The site on this target, a small ubiquitin-related modifier from Glomeraceae, poses a mixed chemical problem. Its strands and helix present greasy side chains close beside charged ones, so a binder has to cover nonpolar surface without leaving buried charges and polar groups short of partners. The binder here is a nanobody of 120 residues. All structures and changes in binding described below come from computation, not from experiment.

Target sequence: MAFDDQSSSQIIRTDAVDPFISLRVIGNDRNEMTFRVKKTKPLQKLMEIYSERNGLSIGTLRFLYDGFRIKNDDTPESLEMENGDAIDVMVEQTGGGF

Starting nanobody: QVQLQESGGGLVQPGGSLRLSCAASGSTSSDSLMGWYRQTPGNQRELVATILNGDIELYADSLKGRFTISRENAENTVYLQMNSLKPEDTAIYYCKYIELFEGPLSAQYWGQGTQVTVSS

A model of the two together, with the target as the first chain:
Amino acid sequence: MAFDDQSSSQIIRTDAVDPFISLRVIGNDRNEMTFRVKKTKPLQKLMEIYSERNGLSIGTLRFLYDGFRIKNDDTPESLEMENGDAIDVMVEQTGGGF
Amino acid sequence: QVQLQESGGGLVQPGGSLRLSCAASGSTSSDSLMGWYRQTPGNQRELVATILNGDIELYADSLKGRFTISRENAENTVYLQMNSLKPEDTAIYYCKYIELFEGPLSAQYWGQGTQVTVSS
């Protein structure tokens, strides 16, 4: 490799592999919100945004993926989520039964 | 205090595109949700899209695929790219800024709105 005095117009504009994934967040009233989130981003912020948008305290909700509770530090990548996957939102049950 | 400056609205033909922008200035925070709502006469404002720091985007279900929200990392400026515009998209588009805090308070700010009109 020496100096290369040929020039070719190389336009290297590639979108990187999309770091985002689309998730459907489905409330207990069947309302659905679609989020597009970075695969490496902790889902805590998604859950906070959902709670704020719906006028609910995040402590009153649980967020489920495939029936398992999503923890604050879980990411789409760590849970192996796929594009179009659903998150179900349920009201957190209190310890005081009937 | 946060101030919002909206721009990019206007008249466009069906099938056309517009790009809205909204710059936030003042006492902004690093954990802020910015987004766009729209309103037609006689109706409530409805969500179009919101974005947290460029990391999380939320879209109204019926508008997914035609509209894209984005945010400059070092700036508190959000953009709404609107493609394949339809007459039904005619509305006043409002920018909204929300500070997300761990705690009881969040501050919310609205822009003045920018008109988008889709008409032949």
């Amino acid at each position: 490799m020496a100096f290369d005095d040929q020039s070719s117009s190389q336009i290297i504009r590639t979108d990187a592999v999309d770091p985002f994934i689309s998730l459907r967040v489905i409330g207990n009233d069947r309302n659905e919100m679609t989020f597009r989130v970075k695969k490496t981003k902790p889902l805590q912020k998604l859950m906070e945004i959902y709670s704020e948008r719906n006028g609910l305290s995040i402590g009153t909700l649980r967020f489920l993926y495939d029936g398992f509770r999503i923890k604050n530090d879980d990411t789409p990548e760590s849970l192996e989520m796929e594009n179009g996957d659903a998150i179900d939102v349920m009201v957190e049950q209190t310890g005081g039964g009937f | 205090q946060v101030q919002l400056q909206e721009s990019g609205g206007g008249l466009v033909q069906p099938g056309g595109s517009l790009r809205l922008s909204c710059a936030a200035s003042g006492s902004t925070s690093s954990d802020s949700l910015m987004g766009w709502y729209r309103q037609t006469p006689g109706n409530q404002r409805e969500l179009v899209a919101t974005i947290l720091n460029g990391d999380i985007e939320l879209y109204a279900d019926s508008l997914k695929g035609r509209f894209t929200i984005s945010r400059e990392n070092a700036e508190n400026t959000v953009y709404l790219q609107m493609n394949s515009l339809k007459p039904e998209d005619t509305a006043i588009y409002y920018c909204k800024y929300i500070e997300l805090f761990e705690g009881p308070l969040s501050a919310q700010y609205w822009g003045q709105g920018t008109q988008v009109t889709v008409s032949s």

Residues are numbered sequentially along each chain, not by an antibody scheme. The starting design, which cannot be placed reliably on the target, is the first running best.

## Step 1: position 55

What does D55->G, in the nanobody's CDR2, do to the starting design?

Prediction: The modelled interaction gets weaker. Neither version settles into a trustworthy pose, so there are no contacts to explain the difference. The starting design remains the running best.

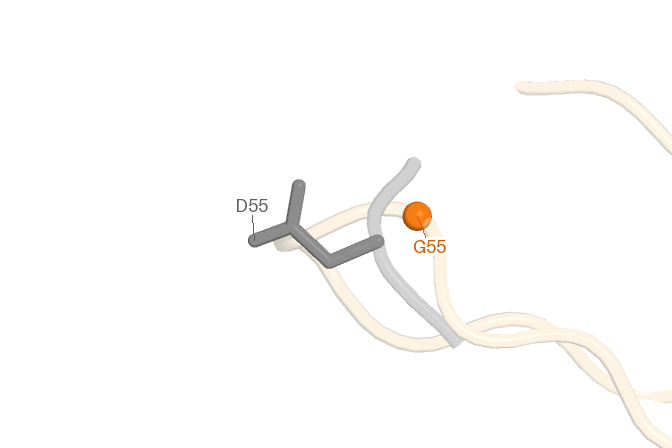
D55->G, with no target residue near enough to draw; in the close-ups the old side chain is gray, the new one orange and target residues blue. These views use one predicted model apiece and draw its polar contacts as dashes; the discussion ignores those that don't recur across predictions.

## Step 2: position 52

What follows from L52->D, also in CDR2?

Prediction: The replacement is expected to help greatly. A well-defined complex now appears, in which D52 forms a salt bridge with K45 of the target's helix. Swapping a greasy side chain for a carboxylate plausibly suits this lysine-rich part of the site. D52 is carried forward in the new running best.

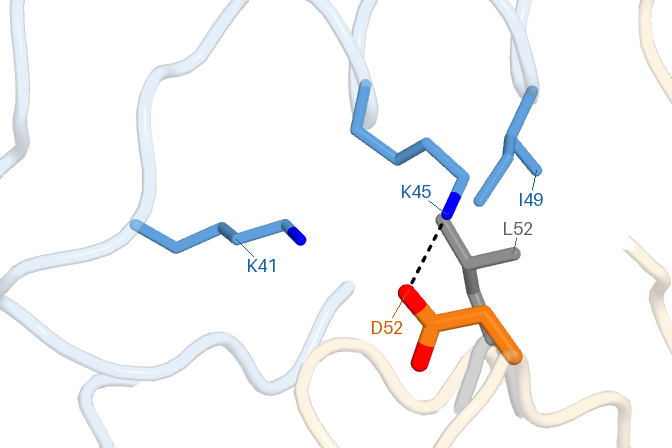
L52->D with target residues K41, K45 and I49.

## Step 3: position 55

How does D55->G fare with D52 in place?

Prediction: It is computed to be strongly unfavorable. In the running best, D55 lies against the target's K38 and K41, forms salt bridges with both, and hydrogen-bonds to K38 backbone to backbone. With glycine, no reliable pose remains. Losing the carboxylate is a likely cause, and a more flexible backbone may contribute. D55 stays.

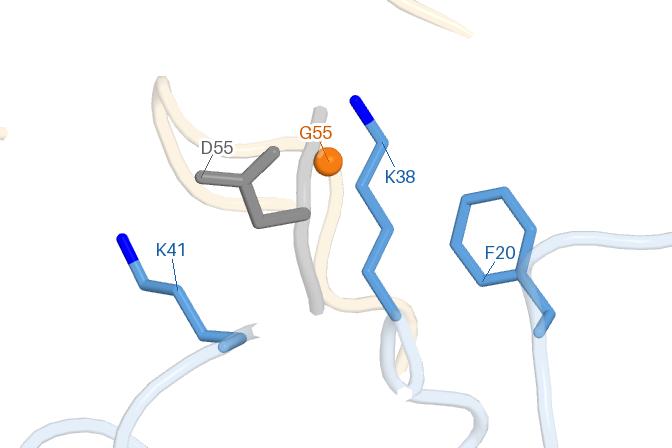
D55->G laid onto the earlier pose, with target residues F20, K38 and K41.

## Step 4: position 104

What is the effect of P104->G in CDR3?

Prediction: The modelled interaction gets stronger. Neither proline nor glycine touches the target consistently, and the salt bridge from the binder's D52 to the target's K45 disappears, so the contacts do not explain the gain. Glycine may let the loop relax, but that is conjecture. The running best now carries D52 and G104.

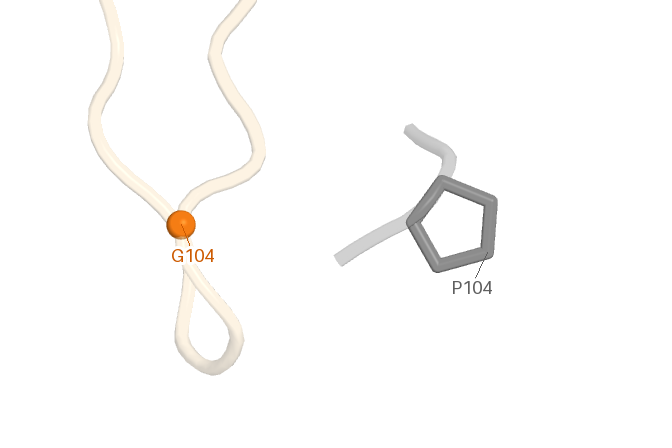
P104->G, with no target residue near enough to draw.

## Step 5: positions 56 and 58

What happens when CDR2 takes I56->W/L58->V?

Prediction: The pair is expected to hurt badly. The binder's I56 sits between the target's strand and helix, against F35, V37, L46 and I49 as well as K41 and K45, while L58 covers M33 and F35. The variant has no dependable pose. Tryptophan may crowd this groove and valine may reach too little of it, but this step cannot separate the two. Neither is kept.

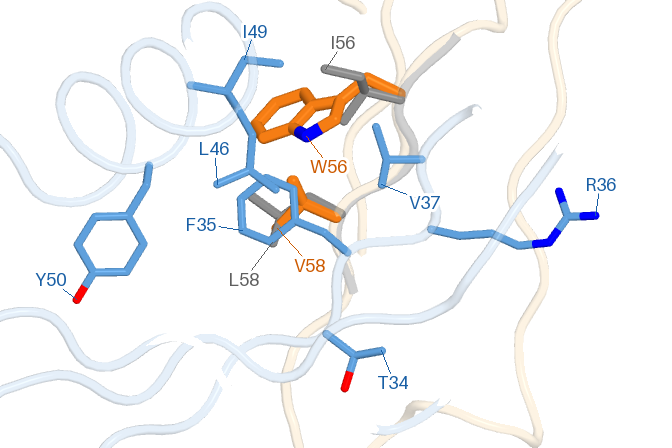
I56->W/L58->V laid onto the earlier pose, with target residues T34, F35, R36, V37, L46, I49 and Y50.

## Step 6: position 57

What comes of E57->D in CDR2?

Prediction: The modelled interaction gets much weaker. E57 pairs its backbone with that of the target's R36, rests against the arginine and forms a salt bridge with it. Aspartate has the same charge, yet the complex can no longer be placed with confidence. Being a methylene shorter, it may reach R36 poorly, and it is generally less comfortable in a strand. E57 is retained.

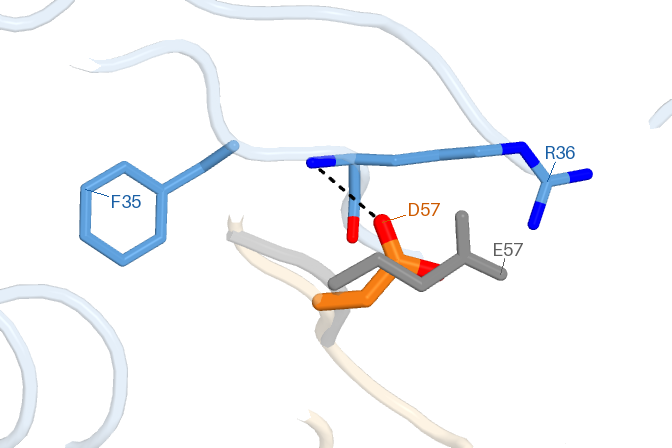
E57->D with target residues F35 and R36.

## Step 7: position 56

How does I56->W do by itself?

Prediction: It is computed to be highly unfavorable. The contacts of I56 across the target's groove give way to an uncertain pose, even with the binder's L58 intact. Tryptophan alone is therefore enough for a loss like that of step 5, probably because its rigid rings do not fit. The effect of valine at 58 remains unknown, and the running best stands.

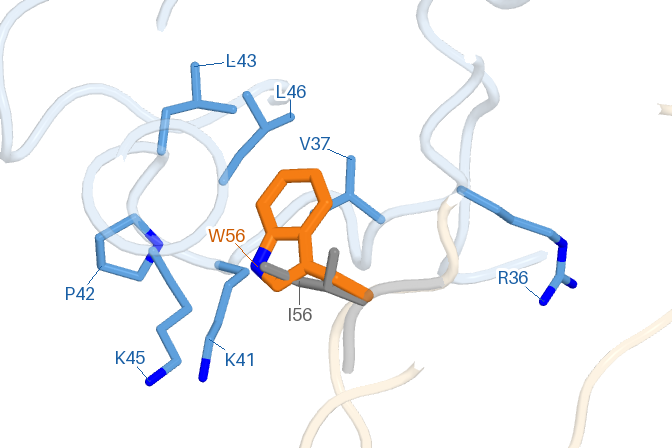
I56->W laid onto the earlier pose, with target residues R36, V37, K41, P42, L43, K45 and L46.

## Step 8: position 33

What does L33->F do in CDR1?

Prediction: This replacement is expected to hurt a great deal. L33 rests on the target's I49. Phenylalanine keeps that contact and adds K45, while the binder's I98 comes against the target's E52. The added contacts do not account for the loss, though a broad ring might sit awkwardly on the helix. Leucine stays.

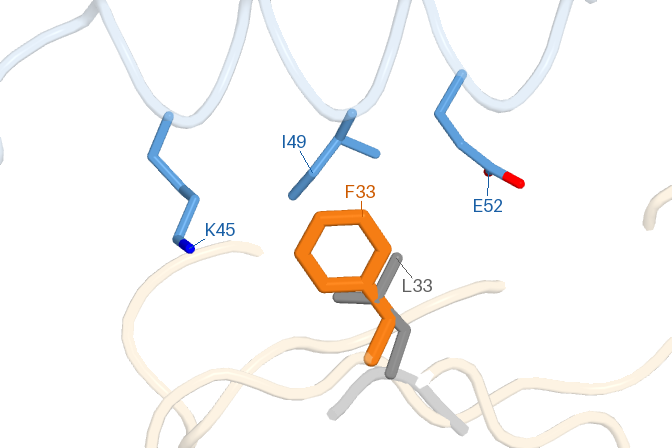
L33->F with target residues K45, I49 and E52.

## Step 9: positions 59 and 98

What is the result of Y59->Q/I98->R, in CDR2 and CDR3 respectively?

Prediction: The modelled interaction becomes far weaker. Y59 makes a backbone hydrogen bond with the target's T34, and I98 only grazes the target's E52. Glutamine could in principle keep the backbone bond and arginine could pair with the glutamate, but no credible pose emerges. Either replacement, or both, may be responsible, and both are dropped.

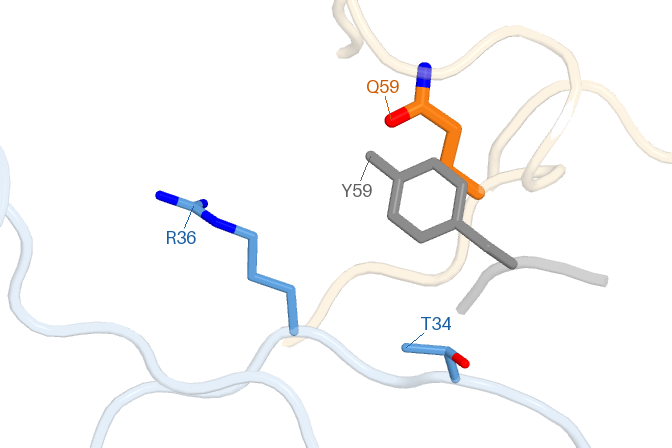
Y59->Q with target residues T34 and R36.

## Step 10: positions 55 and 56

How does CDR2 respond to D55->T/I56->L?

Prediction: The combination is computed to be very unfavorable. T55 keeps the backbone bond to the target's K38 and still touches K38 and K41, but being neutral it forms no salt bridges. L56 holds on to the target's F35, V37, L46 and I49 and loses K41 and K45. The binder's D52 regains its salt bridge with K45, without rescuing the design. Lost charge and altered shape are both plausible causes, and the running best is unchanged.

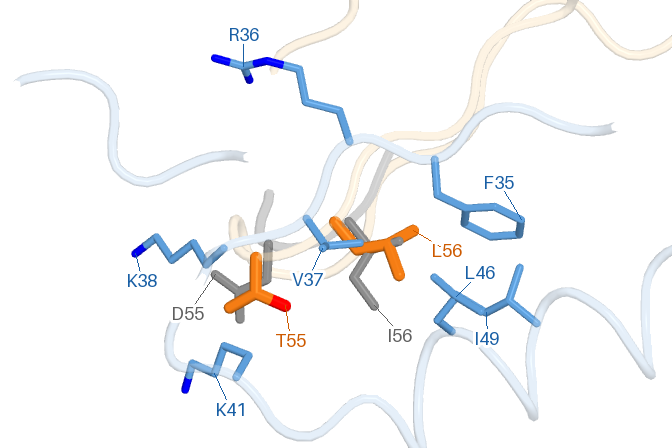
D55->T/I56->L with target residues F35, R36, V37, K38, K41, L46 and I49.

## Step 11: position 56

What happens with I56->T?

Prediction: The modelled interaction gets weaker. Threonine still meets the target's F35, V37, L46 and I49, but no longer K41 or K45. Elsewhere, the binder's D52 touches K45 and its I98 touches E52, while its D31 comes close to the like-charged E48 of the target. Threonine is branched like isoleucine, but its hydroxyl probably suits the greasy groove poorly. I56 remains.

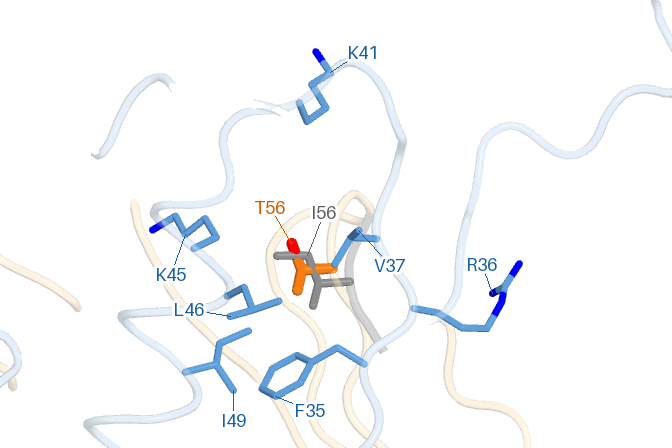
I56->T with target residues F35, R36, V37, K41, K45, L46 and I49.

## Step 12: position 55

What does D55->E do?

Prediction: The modelled interaction is essentially unchanged. Glutamate reproduces the backbone bond to the target's K38, along with the contacts and salt bridges to K38 and K41. The binder's I98 and L100 also settle against the target's E52, with no net benefit. Unlike position 57, this position accepts either acid, perhaps because flexible lysines can adjust to its length. The running best keeps D55.

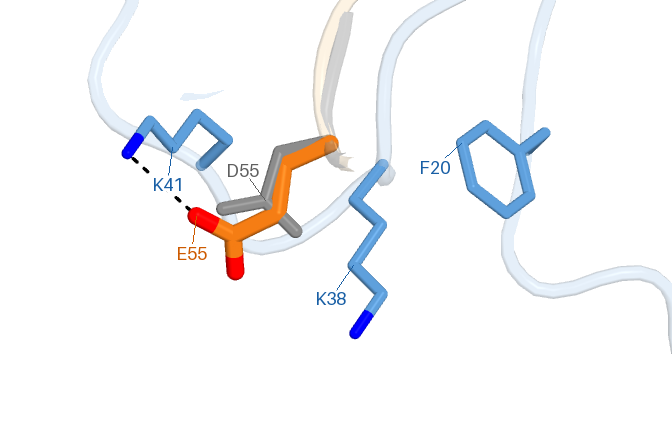
D55->E with target residues F20, K38 and K41.

## Step 13: position 31

What is the effect of D31->I in CDR1?

Prediction: A large weakening is expected. D31 forms a salt bridge with the target's K45, whereas isoleucine makes no lasting contact. The binder's D52 picks up a salt bridge to K45, but its L47 leaves the target's R53, and D55 loses both its packing against K38 and its salt bridge to K41. A polar partner for K45 at position 31 may help seat the wider interface. Isoleucine is discarded.

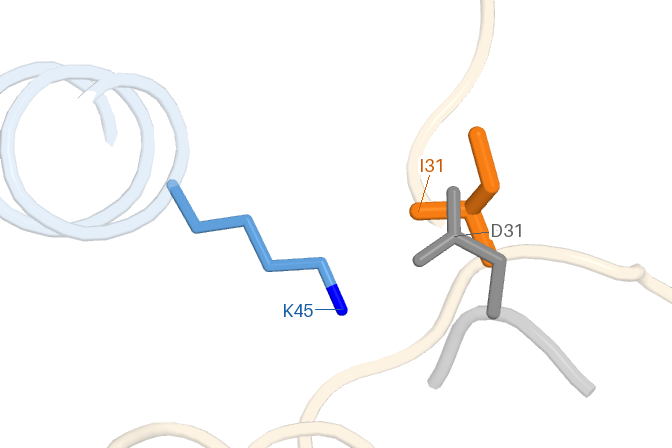
D31->I with target residue K45.

## Step 14: position 55

How does D55->W fare?

Prediction: It is computed to be strongly unfavorable. Tryptophan preserves the backbone bond to the target's K38 and spreads over K38, K41, P42 and K45, but the salt bridges are gone. The binder's I56 also loses K41, while I98 gains the target's E52. Together with the glycine, threonine and glutamate variants, this suggests that negative charge matters more here than covered area. D55 stays.

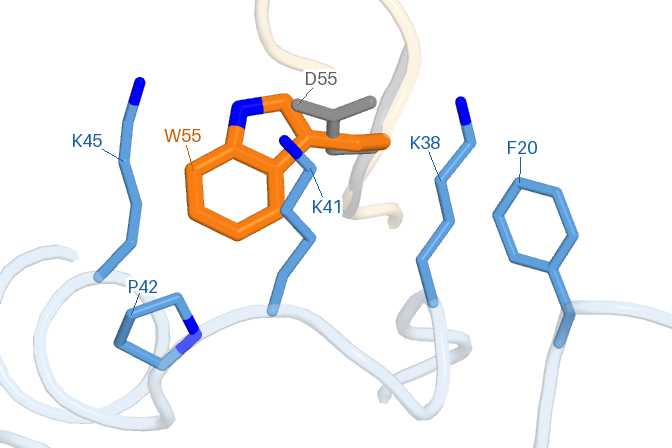
D55->W with target residues F20, K38, K41, P42 and K45.

## Step 15: position 58

What follows from L58->I in CDR2?

Prediction: The modelled interaction gets much weaker. Isoleucine keeps leucine's contacts with the target's M33 and F35 and adds I49, and the binder's D52 touches K45 and forms a salt bridge with it. However, the binder's I56 loses the target's L46. Branching next to the backbone may shift the strand in the groove, although the contacts explain so large a drop only poorly. L58 is retained.

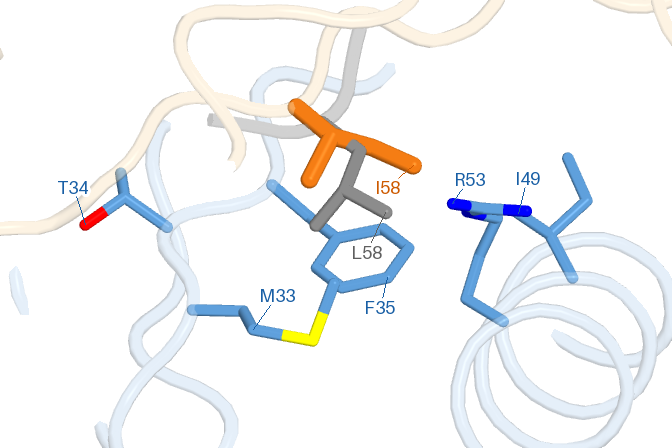
L58->I with target residues M33, T34, F35, I49 and R53.

## Step 16: position 56

What comes of I56->R?

Prediction: The replacement is expected to hurt. The nanobody adopts a different pose, in which R56 forms a salt bridge with D5 near the target's N-terminus instead of filling the groove. A long, positive side chain is presumably unwelcome in a nonpolar pocket bordered by lysines. The running best stands.

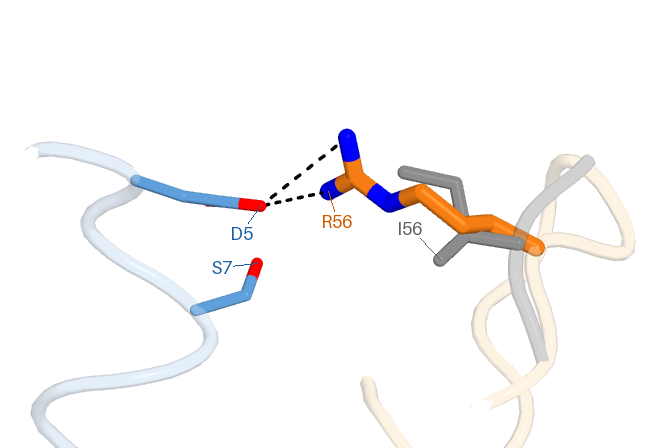
I56->R in the new pose, with target residues D5 and S7.

## Step 17: positions 31 and 56

What happens with D31->N/I56->V, in CDR1 and CDR2?

Prediction: The pair is computed to be favorable. N31 hydrogen-bonds to the target's K45 where aspartate made a salt bridge. V56 gives up the target's L46 but keeps F35, V37, K41, K45 and I49. Further contacts form between the binder's D52, L58 and I98 and the target's K45, I49 and E52, respectively.

Asparagine may satisfy K45 without bringing a negative charge near the target's E48, and the smaller valine may let its neighbors settle closer. Neither is tested alone, so neither can take the credit. Both are carried forward.

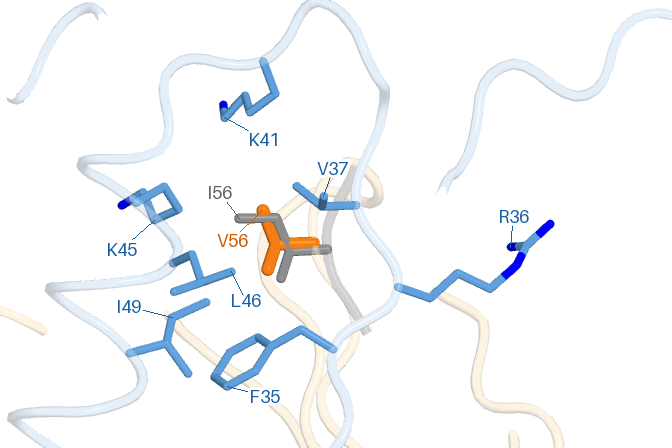
I56->V with target residues F35, R36, V37, K41, K45, L46 and I49.

## What the target asks of a binder

The best design overall carries D31->N/L52->D/I56->V/P104->G. It has a confidently modelled interface and is predicted to bind far better than the start.

Final nanobody: QVQLQESGGGLVQPGGSLRLSCAASGSTSSNSLMGWYRQTPGNQRELVATIDNGDVELYADSLKGRFTISRENAENTVYLQMNSLKPEDTAIYYCKYIELFEGGLSAQYWGQGTQVTVSS

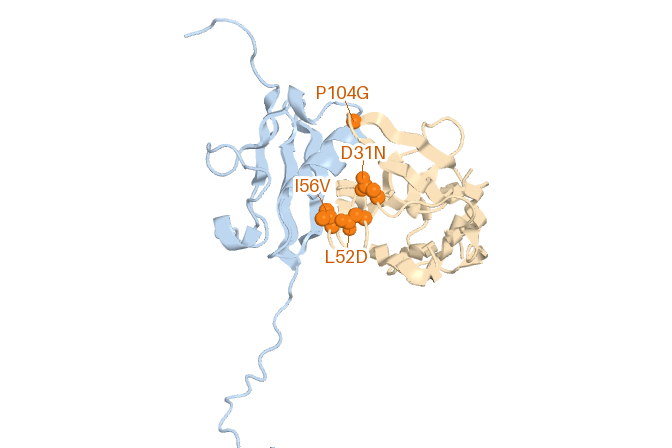
The final complex, with the target pale blue, the binder pale orange and the side chains that differ from the start as orange spheres.

The predictions favor an interface built on CDR2, where binder positions 55, 57 and 59 pair backbone to backbone with the target's K38, R36 and T34. Position 55 does best with either acid facing K38 and K41, and position 57 prefers glutamate to aspartate opposite R36. Between them, position 56 calls for a compact, branched, nonpolar side chain, isoleucine or valine, in the groove around the target's F35, V37 and I49. Leucine at 58 covers M33 and F35 and reaches I49 and R53.

Along the target's helix, the predictions favor polar binder residues around K45: asparagine or aspartate at 31, and aspartate at 52, even though its salt bridge does not persist. Binder L33 covers I49, framework L47 meets R53, and I98, L100 and Q108 of CDR3 gather at E52. Glycine is preferred to proline at 104, for no reason visible in the contacts. The binder's D61 lies near the target's E32, a possible repulsion that no step tests.

The predictions argue against removing the charge at 55, putting a bulky, polar or positive side chain at 56, or making 31 nonpolar. They also disfavor phenylalanine at 33, aspartate at 57 and isoleucine at 58. At this site, matching charge and shape appears to count for more than adding contacts.